# Refining a minibinder against an SDR family oxidoreductase

The target is an oxidoreductase of the short-chain dehydrogenase/reductase (SDR) family from Chitinophagaceae, and the sequence used here may be a single domain of it. The binder is a 94-residue miniprotein.

Target sequence: MAVYGGSKTTPRYIVDVLSKEIGYRGVTVNSIIPFAVDHSGIFAEAGSYPELRKSLIDSCPMKRLAEVEDVANIADFFASDLSSFVNGQHLLVNGGATQ

Starting binder: ETIEFFVFRMEEEDADRVIEEVEALGAEIISKDRDIRRWVKKYEDSEIYIFIRYKDESSSSSFVRVNFAVRANEENFKKLLKIIFKIIASVFFN

Folding the sequences together gives this model.
């Protein structure tokens, strides 16, 4: 449960409320909470923050940071017909890292 | 600082109304491609990014992707969620 405190699970009410209120229109709404994304933000420059980067990688079961494509692929999935009955979900895209 | 993505799958007609509200908010268009349009609404130290991805012309489906990406500190995050909620509510709760 330590992971929940780190991700700040404070009310994600937009997803919870909207999924219930507008689902009758066939609309879905979901959220994506990514792990640290390589080559972006503080990691945009090669070699930036090497100790933090290593610590995050070591803490991740998949032993890497997320890539932009990892997030983009899930967004595409949530917008596709393959996920038409997936509604109101909060998905951590984190390679099994709890933070 | 928090970043979170909110992904909607909605009818194109509803997405058009969302765009109207996004533009009324004062969001600035930052790209306009054939299938994708993107806006940003900037605040002091936070942003809402909005983008729409249309399906191609051969699709019979009228559902499109509307994404909101929020970058904000924890204090401002809730405020930006309320803005997104008001946009969506104005389209669907009339």
């Amino acid at each position: 449960m330590a992971v929940y405190g780190g991700s700040k699970t404070t009310p994600r009410y937009i997803v919870d409320v909207l999924s219930k209120e507008i689902g009758y229109r066939g609309v879905t709404v979901n959220s994506i909470i990514p792990f640290a994304v390589d080559h972006s933000g503080i990691f945009a420059e090669a070699g930036s923050y090497p100790e933090l980067r290593k610590s995050l990688i070591d803490s991740c079961p998949m032993k890497r940071l997320a890539e932009v494509e990892d997030v983009a692929n899930i967004a595409d999935f949530f917008a596709s017909d393959l996920s038409s009955f997936v509604n109101g979900q909060h998905l951590l895209v984190n390679g099994g890292a709890t933070q | 600082e928090t970043i979170e993505f909110f992904v909607f799958r909605m009818e194109e007609e509803d997405a058009d109304r969302v765009i109207e509200e996004v533009e009324a908010l004062g969001a600035e268009i930052i790209s306009k491609d054939r299938d994708i349009r993107r806006w940003v609404k900037k605040y002091e130290d936070s942003e809402i990014y909005i983008f729409i991805r249309y399906k191609d012309e051969s699709s019979s489906s009228s559902f499109v992707r509307v994404n909101f990406a929020v970058r904000a500190n924890e204090e401002n995050f809730k405020k930006l969620l309320k803005i997104i909620f008001k946009i969506i509510a104005s389209v669907f709760f009339n």

The site centers on a target strand running from Thr28 to Pro34. On one side lies a helix bearing Tyr13, Ile14, Leu18, Ile22 and Arg25. On the other are the helical residues Val71, Ala75, Asp76, Phe78 and Ala79, followed by a loop containing Asp81. The binder's first strand pairs with the target strand through backbone hydrogen bonds, while its second helix rests against the Tyr13 helix.

All structures here are models, so read every effect on binding as a prediction, not a measurement. Each step mutates the best binder so far, called the parent, and is compared with it.

## 1. Phe6Ile

Replacing Phe6 with isoleucine leaves computed binding about the same. In the binder's first strand, the phenyl ring packs against the target's Ile14, Val15 and Ser31, whereas the shorter isoleucine keeps only Val15. The ring's extra reach therefore seems to add little. The parent keeps Phe6.

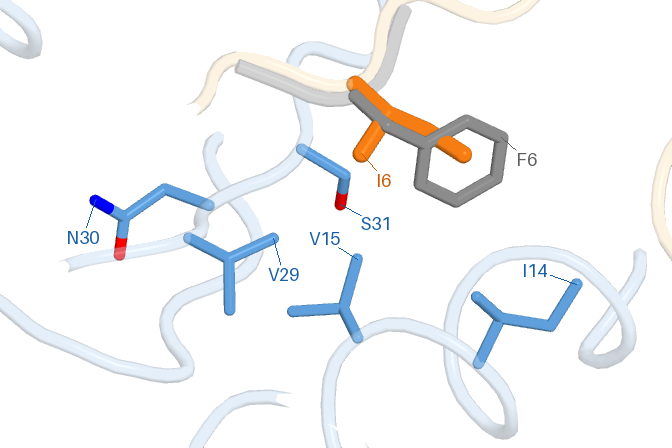
Phe6Ile beside the target's Ile14, Val15 and Ser31, with the old side chain gray, the new one orange and target residues blue. Only one of the repeated predictions is pictured each time, with dashes for its possible hydrogen bonds; only those that persist from model to model count as bonds in the text.

## 2. Phe5Tyr

The Phe5Tyr mutation is predicted to improve binding. Both residues form a backbone hydrogen bond from the first strand to the target's Ile32 and lie against its Pro34 and Val71. Tyrosine also packs on Ile32. An aromatic ring suits this nonpolar patch, but the added hydroxyl has no evident hydrogen-bonding partner on the target, so the source of the gain is uncertain. Tyr5 is carried forward.

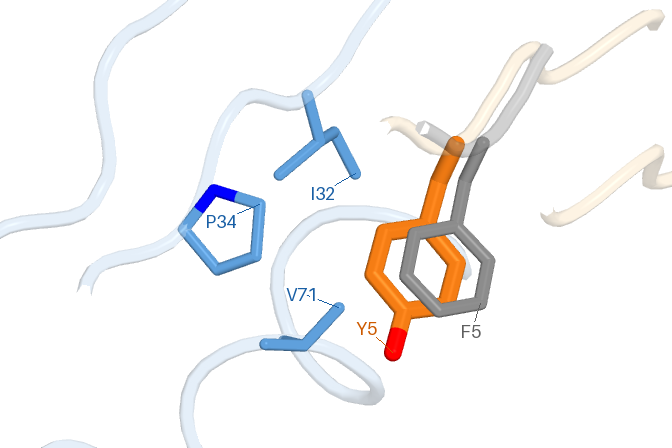
Phe5Tyr with the target's Ile32, Pro34 and Val71.

## 3. Arg65Met

With Arg65Met, computed binding goes up. Arg65, in the binder's fifth strand, lies over the target's Ala75 and Ala79 and forms a salt bridge with Asp76. Methionine keeps the alanine contacts and gives up the bridge, while binder Glu4 loses its hydrogen bond and packing with target Ser31.

A flexible, nonpolar side chain may cover these small hydrophobic residues more favorably than one whose charged tip needs water. Met65 joins the parent.

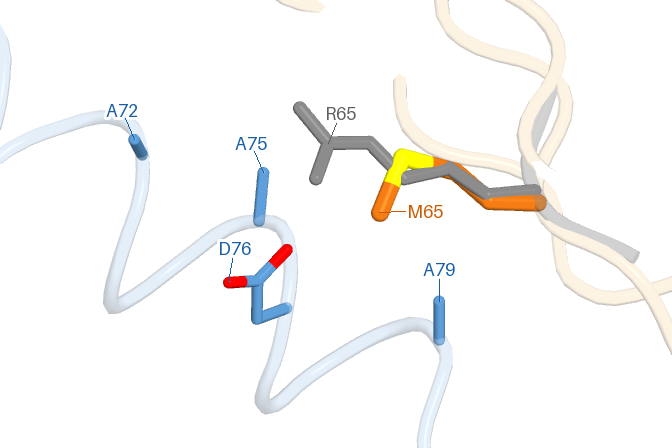
Arg65Met near the target's Ala72, Ala75, Asp76 and Ala79.

## 4. Tyr5Phe

Reversing the earlier mutation with Tyr5Phe makes no appreciable difference to the modelled interface. Phenylalanine now has the same contacts as tyrosine, including the packing on target Ile32, and binder Glu4 regains its hold on target Ser31. The hydroxyl appears dispensable alongside Met65, a reminder that an advantage seen in one parent may not hold in another. Tyr5 stays.

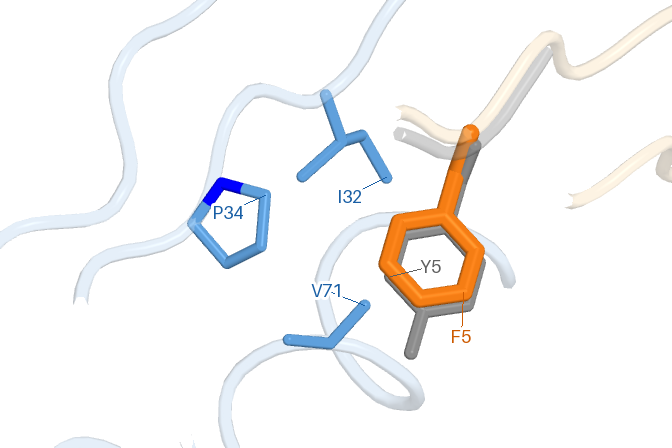
Tyr5Phe with the target's Ile32, Pro34 and Val71.

## 5. Phe6Tyr

Computed binding holds steady with Phe6Tyr. The tyrosine retains the ring's packing on the target's Val15 and Ser31 and extends to Pro11. Since isoleucine's smaller footprint also makes little difference, this strand position seems tolerant of varied bulky side chains. Phe6 remains in the parent.

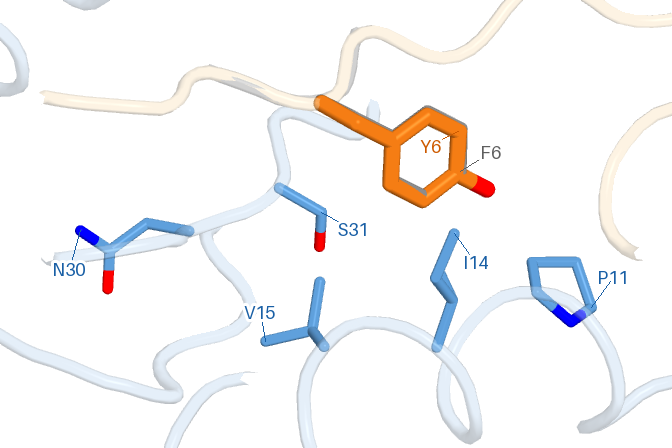
Phe6Tyr near the target's Pro11, Ile14, Val15 and Ser31.

## 6. Arg53Trp

The modelled interface deteriorates sharply with Arg53Trp. From the binder's fourth strand, Arg53 forms a salt bridge with target Asp76, which tryptophan only grazes. Binder Val7 also loses its packing on target Ala75.

With methionine at position 65, this mutation leaves Asp76 without a positive partner, and the rigid indole may disturb nearby packing too. That could explain why losing this bridge costs so much more than losing the one from Arg65. Arg53 is kept.

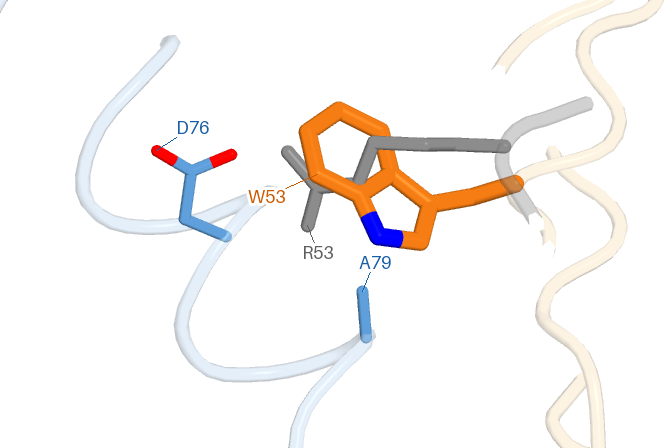
Arg53Trp beside the target's Asp76 and Ala79.

## 7. Lys55Arg

Lys55Arg is predicted to have little effect on binding. The lysine, in a binder loop, forms a salt bridge with target Asp81, while arginine makes no lasting contact despite carrying the same charge. A bridge from a flexible loop may be worth little, particularly when binder Arg9 can pair with the same aspartate. The parent is unchanged.

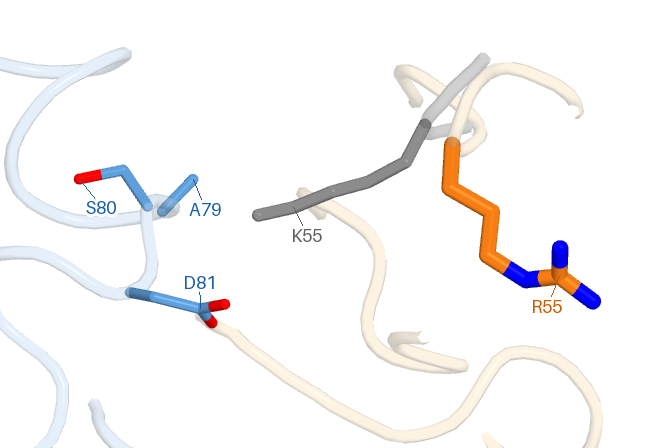
Lys55Arg near the target's Ala79, Ser80 and Asp81.

## 8. Phe85Glu

Mutating Phe85 to glutamate is predicted to improve binding. In the binder's second helix, the phenylalanine packs on the target's Ile14, Val17 and Leu18. Glutamate only brushes these residues and Tyr13. Elsewhere, binder Glu4 recovers its hydrogen bond and packing with target Ser31, and binder Phe8 reaches target Ile22.

Trading hydrophobic packing for a charge would normally be costly, and the local contacts do not explain the gain. Removing the ring may let the rest of the binder settle more closely. Glu85 is carried forward.

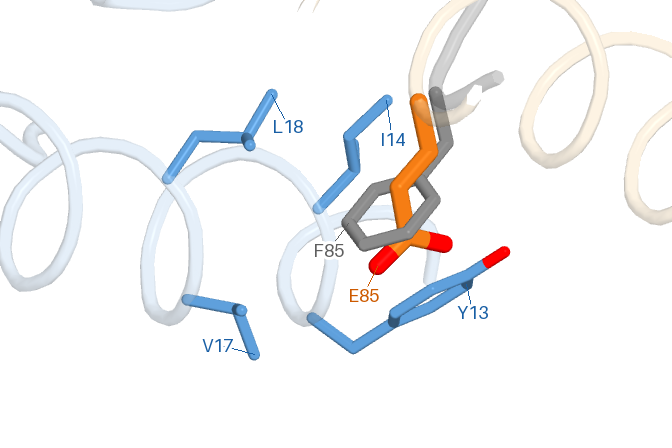
Phe85Glu with the target's Tyr13, Ile14, Val17 and Leu18.

## 9. Ser58Lys

The modelled interface is essentially unaffected by Ser58Lys. Neither the serine nor the lysine at this binder loop position stays in contact with the target, so the added length and positive charge have no evident partner. Ser58 is retained.

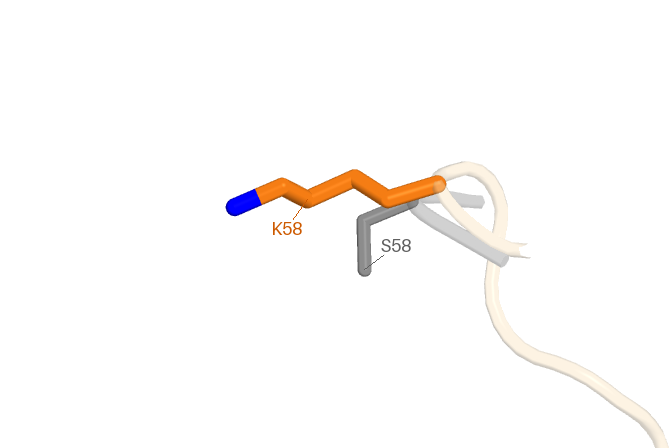
Ser58Lys, with no target residue near enough to be drawn.

## 10. Glu57Thr

With Glu57Thr, computed binding again stays level. This neighboring loop position makes no persistent target contact as either glutamate or threonine, so its negative charge seems unimportant to the interface. Binder Arg9 loses its packing on target Ser84 at no apparent cost. The parent keeps Glu57.

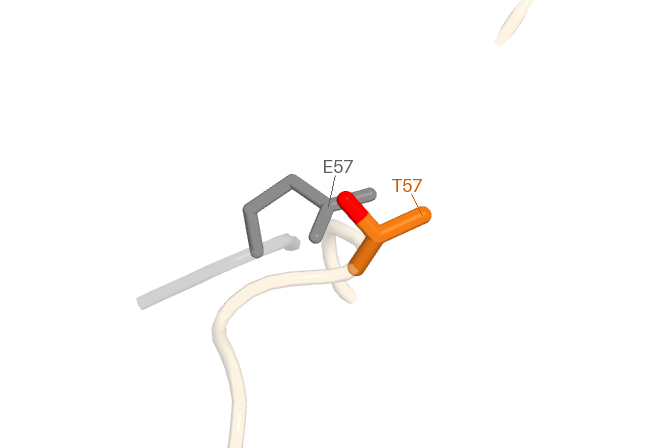
Glu57Thr, with no target residue within drawing range.

## 11. Phe92Glu

Computed binding goes down steeply with Phe92Glu. Near the end of the binder's second helix, Phe92 packs against the target's Ile22, Arg25 and Val27. The mutant adopts a different pose, in which glutamate has only a glancing contact with target Asp76.

The ring probably anchors the helix on a patch formed by the two hydrophobic residues and the arginine's aliphatic stem. The same substitution thus has opposite predicted effects at positions 85 and 92 of one helix. Phe92 stays.

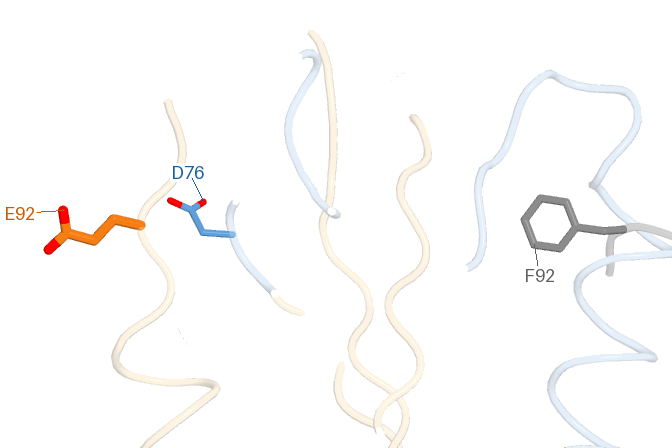
Phe92Glu and the target's Asp76, with the parent binder superimposed on the mutant's pose.

## 12. Glu11Pro

Glu11Pro is predicted to be neutral for binding. Glu11, in the loop after the binder's first strand, has no consistent target contact, and proline lightly touches the target's Arg25 and Val27. Binder Glu13 gains a salt bridge with Arg25, yet this brings no net benefit, perhaps because water competes for exposed charges. The mutation is not carried forward.

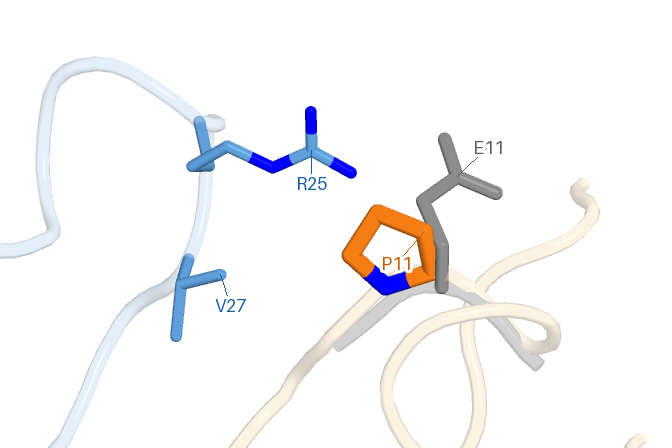
Glu11Pro near the target's Arg25 and Val27.

## 13. Lys82Leu

Swapping Lys82 for leucine leaves the modelled interface much as it is. From the binder's second helix, both residues just skim target Tyr13. A hydrophobic side chain helps mainly when it is buried, and this position seems too peripheral for that. Lys82 remains.

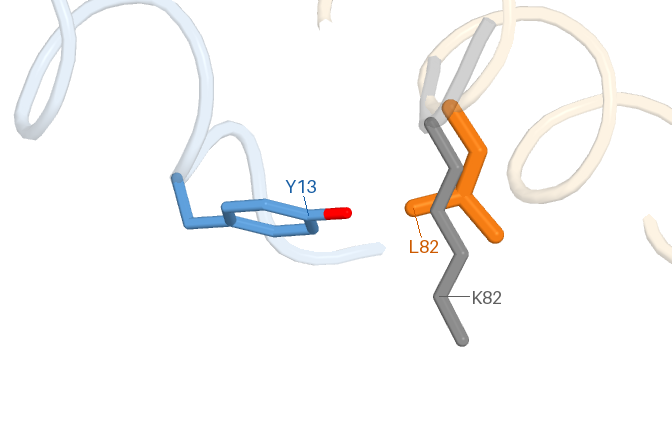
Lys82Leu beside the target's Tyr13.

## 14. Phe8His

Phe8His is predicted to impair binding severely. Phe8 projects from the first strand onto the target's Leu18, Ile22 and Val29, and histidine keeps only Val29. Binder Leu81 also loses target Ile14. New packing of binder Phe6 on target Arg12, and of binder Glu85 on target Tyr13, does not compensate.

Histidine is aromatic, but it is smaller and more polar, which likely makes it a poor fit for this hydrophobic cluster. Phe8 is retained.

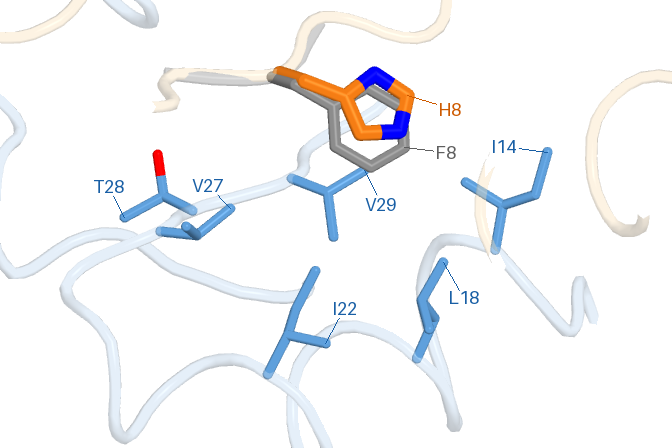
Phe8His among the target's Leu18, Ile22, Val27 and Val29.

## 15. Thr2Ile and Asp14Tyr

When Thr2Ile and Asp14Tyr are made together, the modelled interface improves. Near the binder's N-terminus, Thr2 grazes target Val3, and isoleucine grazes target Pro34 instead. In the binder's first helix, Asp14 forms a salt bridge with target Arg25, which tyrosine replaces with packing on the same residue. Binder Phe8 loses contact with target Ile22.

An aromatic ring can lie favorably against arginine, and isoleucine could add a little nonpolar contact. Neither mutation is tested alone, so the gain belongs to the pair. Both enter the parent.

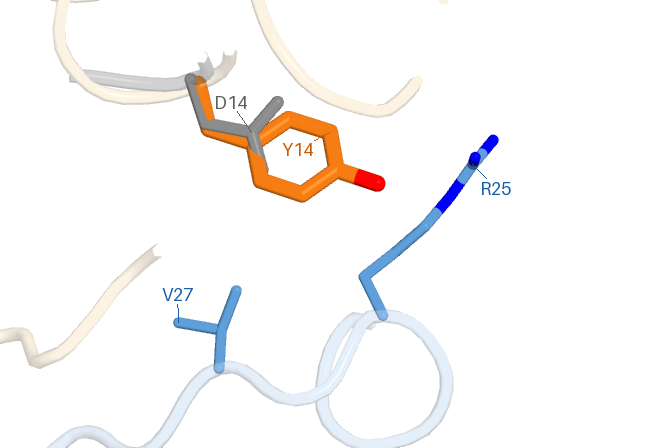
Asp14Tyr with the target's Arg25 and Val27.

## 16. Arg9Lys

Computed binding goes down with Arg9Lys. In the first strand, Arg9 packs on the target's Ala79, Ser80 and Ser84, hydrogen-bonds to the Ser80 backbone and forms a salt bridge with Asp81. Lysine keeps the Ala79 contact, the bond to Ser80 and the backbone pairing with target Thr28, but loses the bridge and the packing on both serines. Binder Ile3 picks up target Pro34.

Positive charge alone appears insufficient here. Arginine's longer reach and broad guanidinium group probably let it engage more of the loop at once. Arg9 stays.

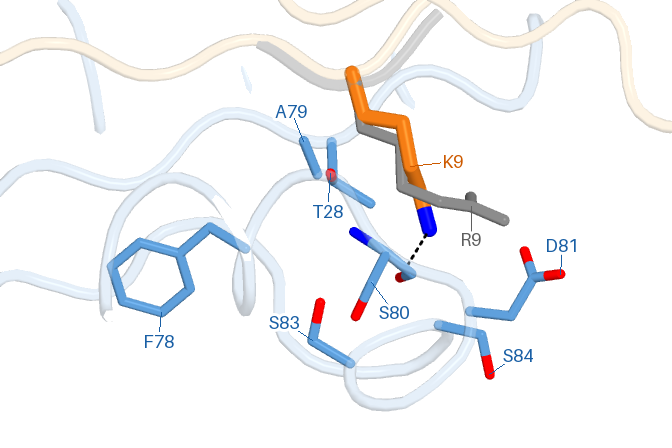
Arg9Lys near the target's Thr28, Ala79, Ser80, Asp81 and Ser84.

## 17. Phe8Thr

With Phe8Thr, the modelled interface deteriorates greatly. In this parent, Phe8 packs on the target's Leu18 and Val29, while threonine reaches only Val29. Binder Leu81 again loses target Ile14, although binder Val7 gains packing on target Ile32 and binder Glu85 hydrogen-bonds to the target's Tyr13 backbone.

Threonine suits strands well, but like histidine it is smaller and more polar than phenylalanine. Both results suggest that this position needs a large nonpolar group reaching Leu18. The parent keeps Phe8.

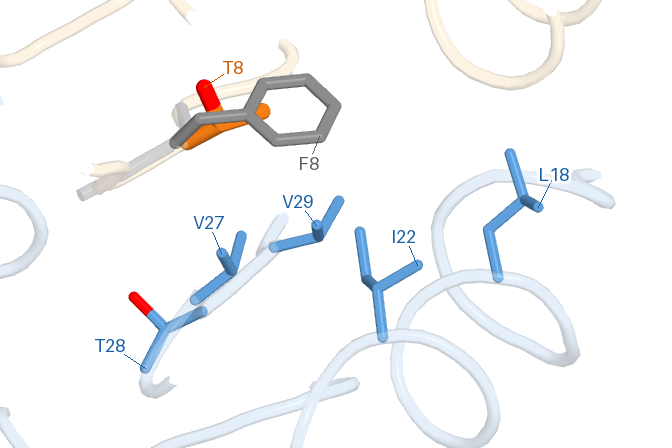
Phe8Thr among the target's Leu18, Ile22, Val27 and Val29.

## 18. Val7Ile and Phe63Gln

The combination of Val7Ile and Phe63Gln is predicted to impair binding. In the first strand, isoleucine preserves valine's backbone hydrogen bond to target Asn30 and its packing on Ala75 and Phe78, and adds Ile32. In a binder loop, Phe63 only brushes the target's Gly26 and Asp81, whereas glutamine hydrogen-bonds to the Gly26 backbone.

Nearby contacts also shift. Binder Ile3 gains target Pro34, and binder Arg9 trades target Ser84 for packing on Phe78 and a bond to the Ala79 backbone. Binder Met65 loses the target's Ala75 and Asp76. Isoleucine may crowd the methionine, or the loop may miss its ring, but the two effects cannot be separated. Neither mutation is kept.

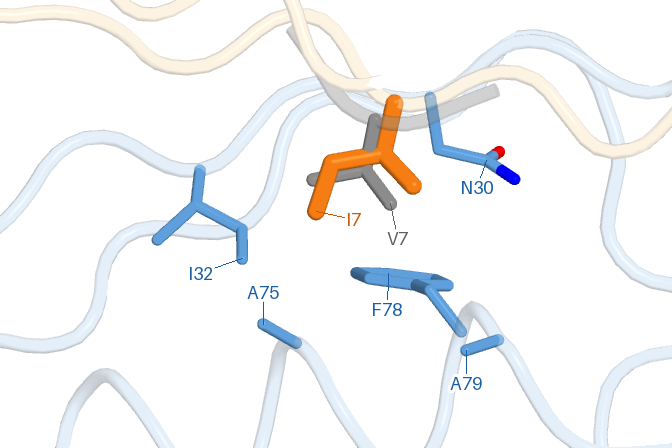
Val7Ile with the target's Asn30, Ile32, Ala75 and Phe78.

## The final design

The best design is the parent from step 15, which carries Thr2Ile, Phe5Tyr, Asp14Tyr, Arg65Met and Phe85Glu. Its computed binding is far better than that of the starting binder, and its interface is modelled with confidence. In this model, binder Glu85 hydrogen-bonds to target Tyr13 and packs on Tyr13 and Ile14.

Final binder: EIIEYFVFRMEEEYADRVIEEVEALGAEIISKDRDIRRWVKKYEDSEIYIFIRYKDESSSSSFVMVNFAVRANEENFKKLLKIIEKIIASVFFN

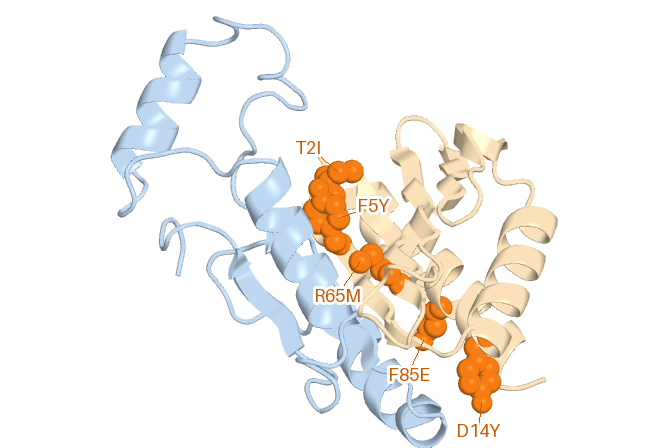
The final complex, with the target pale blue, the binder pale orange and the side chains that differ from the start as orange spheres.

## What this target wants from a binder

The predictions favor a binder strand whose positions 5, 7 and 9 pair with the backbone of the target's Ile32, Asn30 and Thr28. On one side, they favor large nonpolar rings: binder Phe8 against the target's Leu18 and Val29, and binder Phe92 against its Ile22, Arg25 and Val27. On the other, they favor binder Arg9 at the target's Asp81 loop, binder Arg53 opposite Asp76, and methionine at position 65 over Ala75 and Ala79.

Either aromatic residue tried serves at binder position 5, and position 6 accepts isoleucine, phenylalanine or tyrosine. Glutamate is favored over phenylalanine at 85, for unclear reasons, while Ile2 and Tyr14 are supported only as a pair. The mutations tried at 11, 55, 57, 58 and 82 make little predicted difference.

The models argue against smaller polar residues at binder position 8, glutamate at 92, tryptophan at 53, lysine at 9, and Ile7 combined with Gln63. Overall, they favor preserving the hydrophobic anchors and the two well-placed arginines over adding salt bridges or hydrogen bonds at the rim.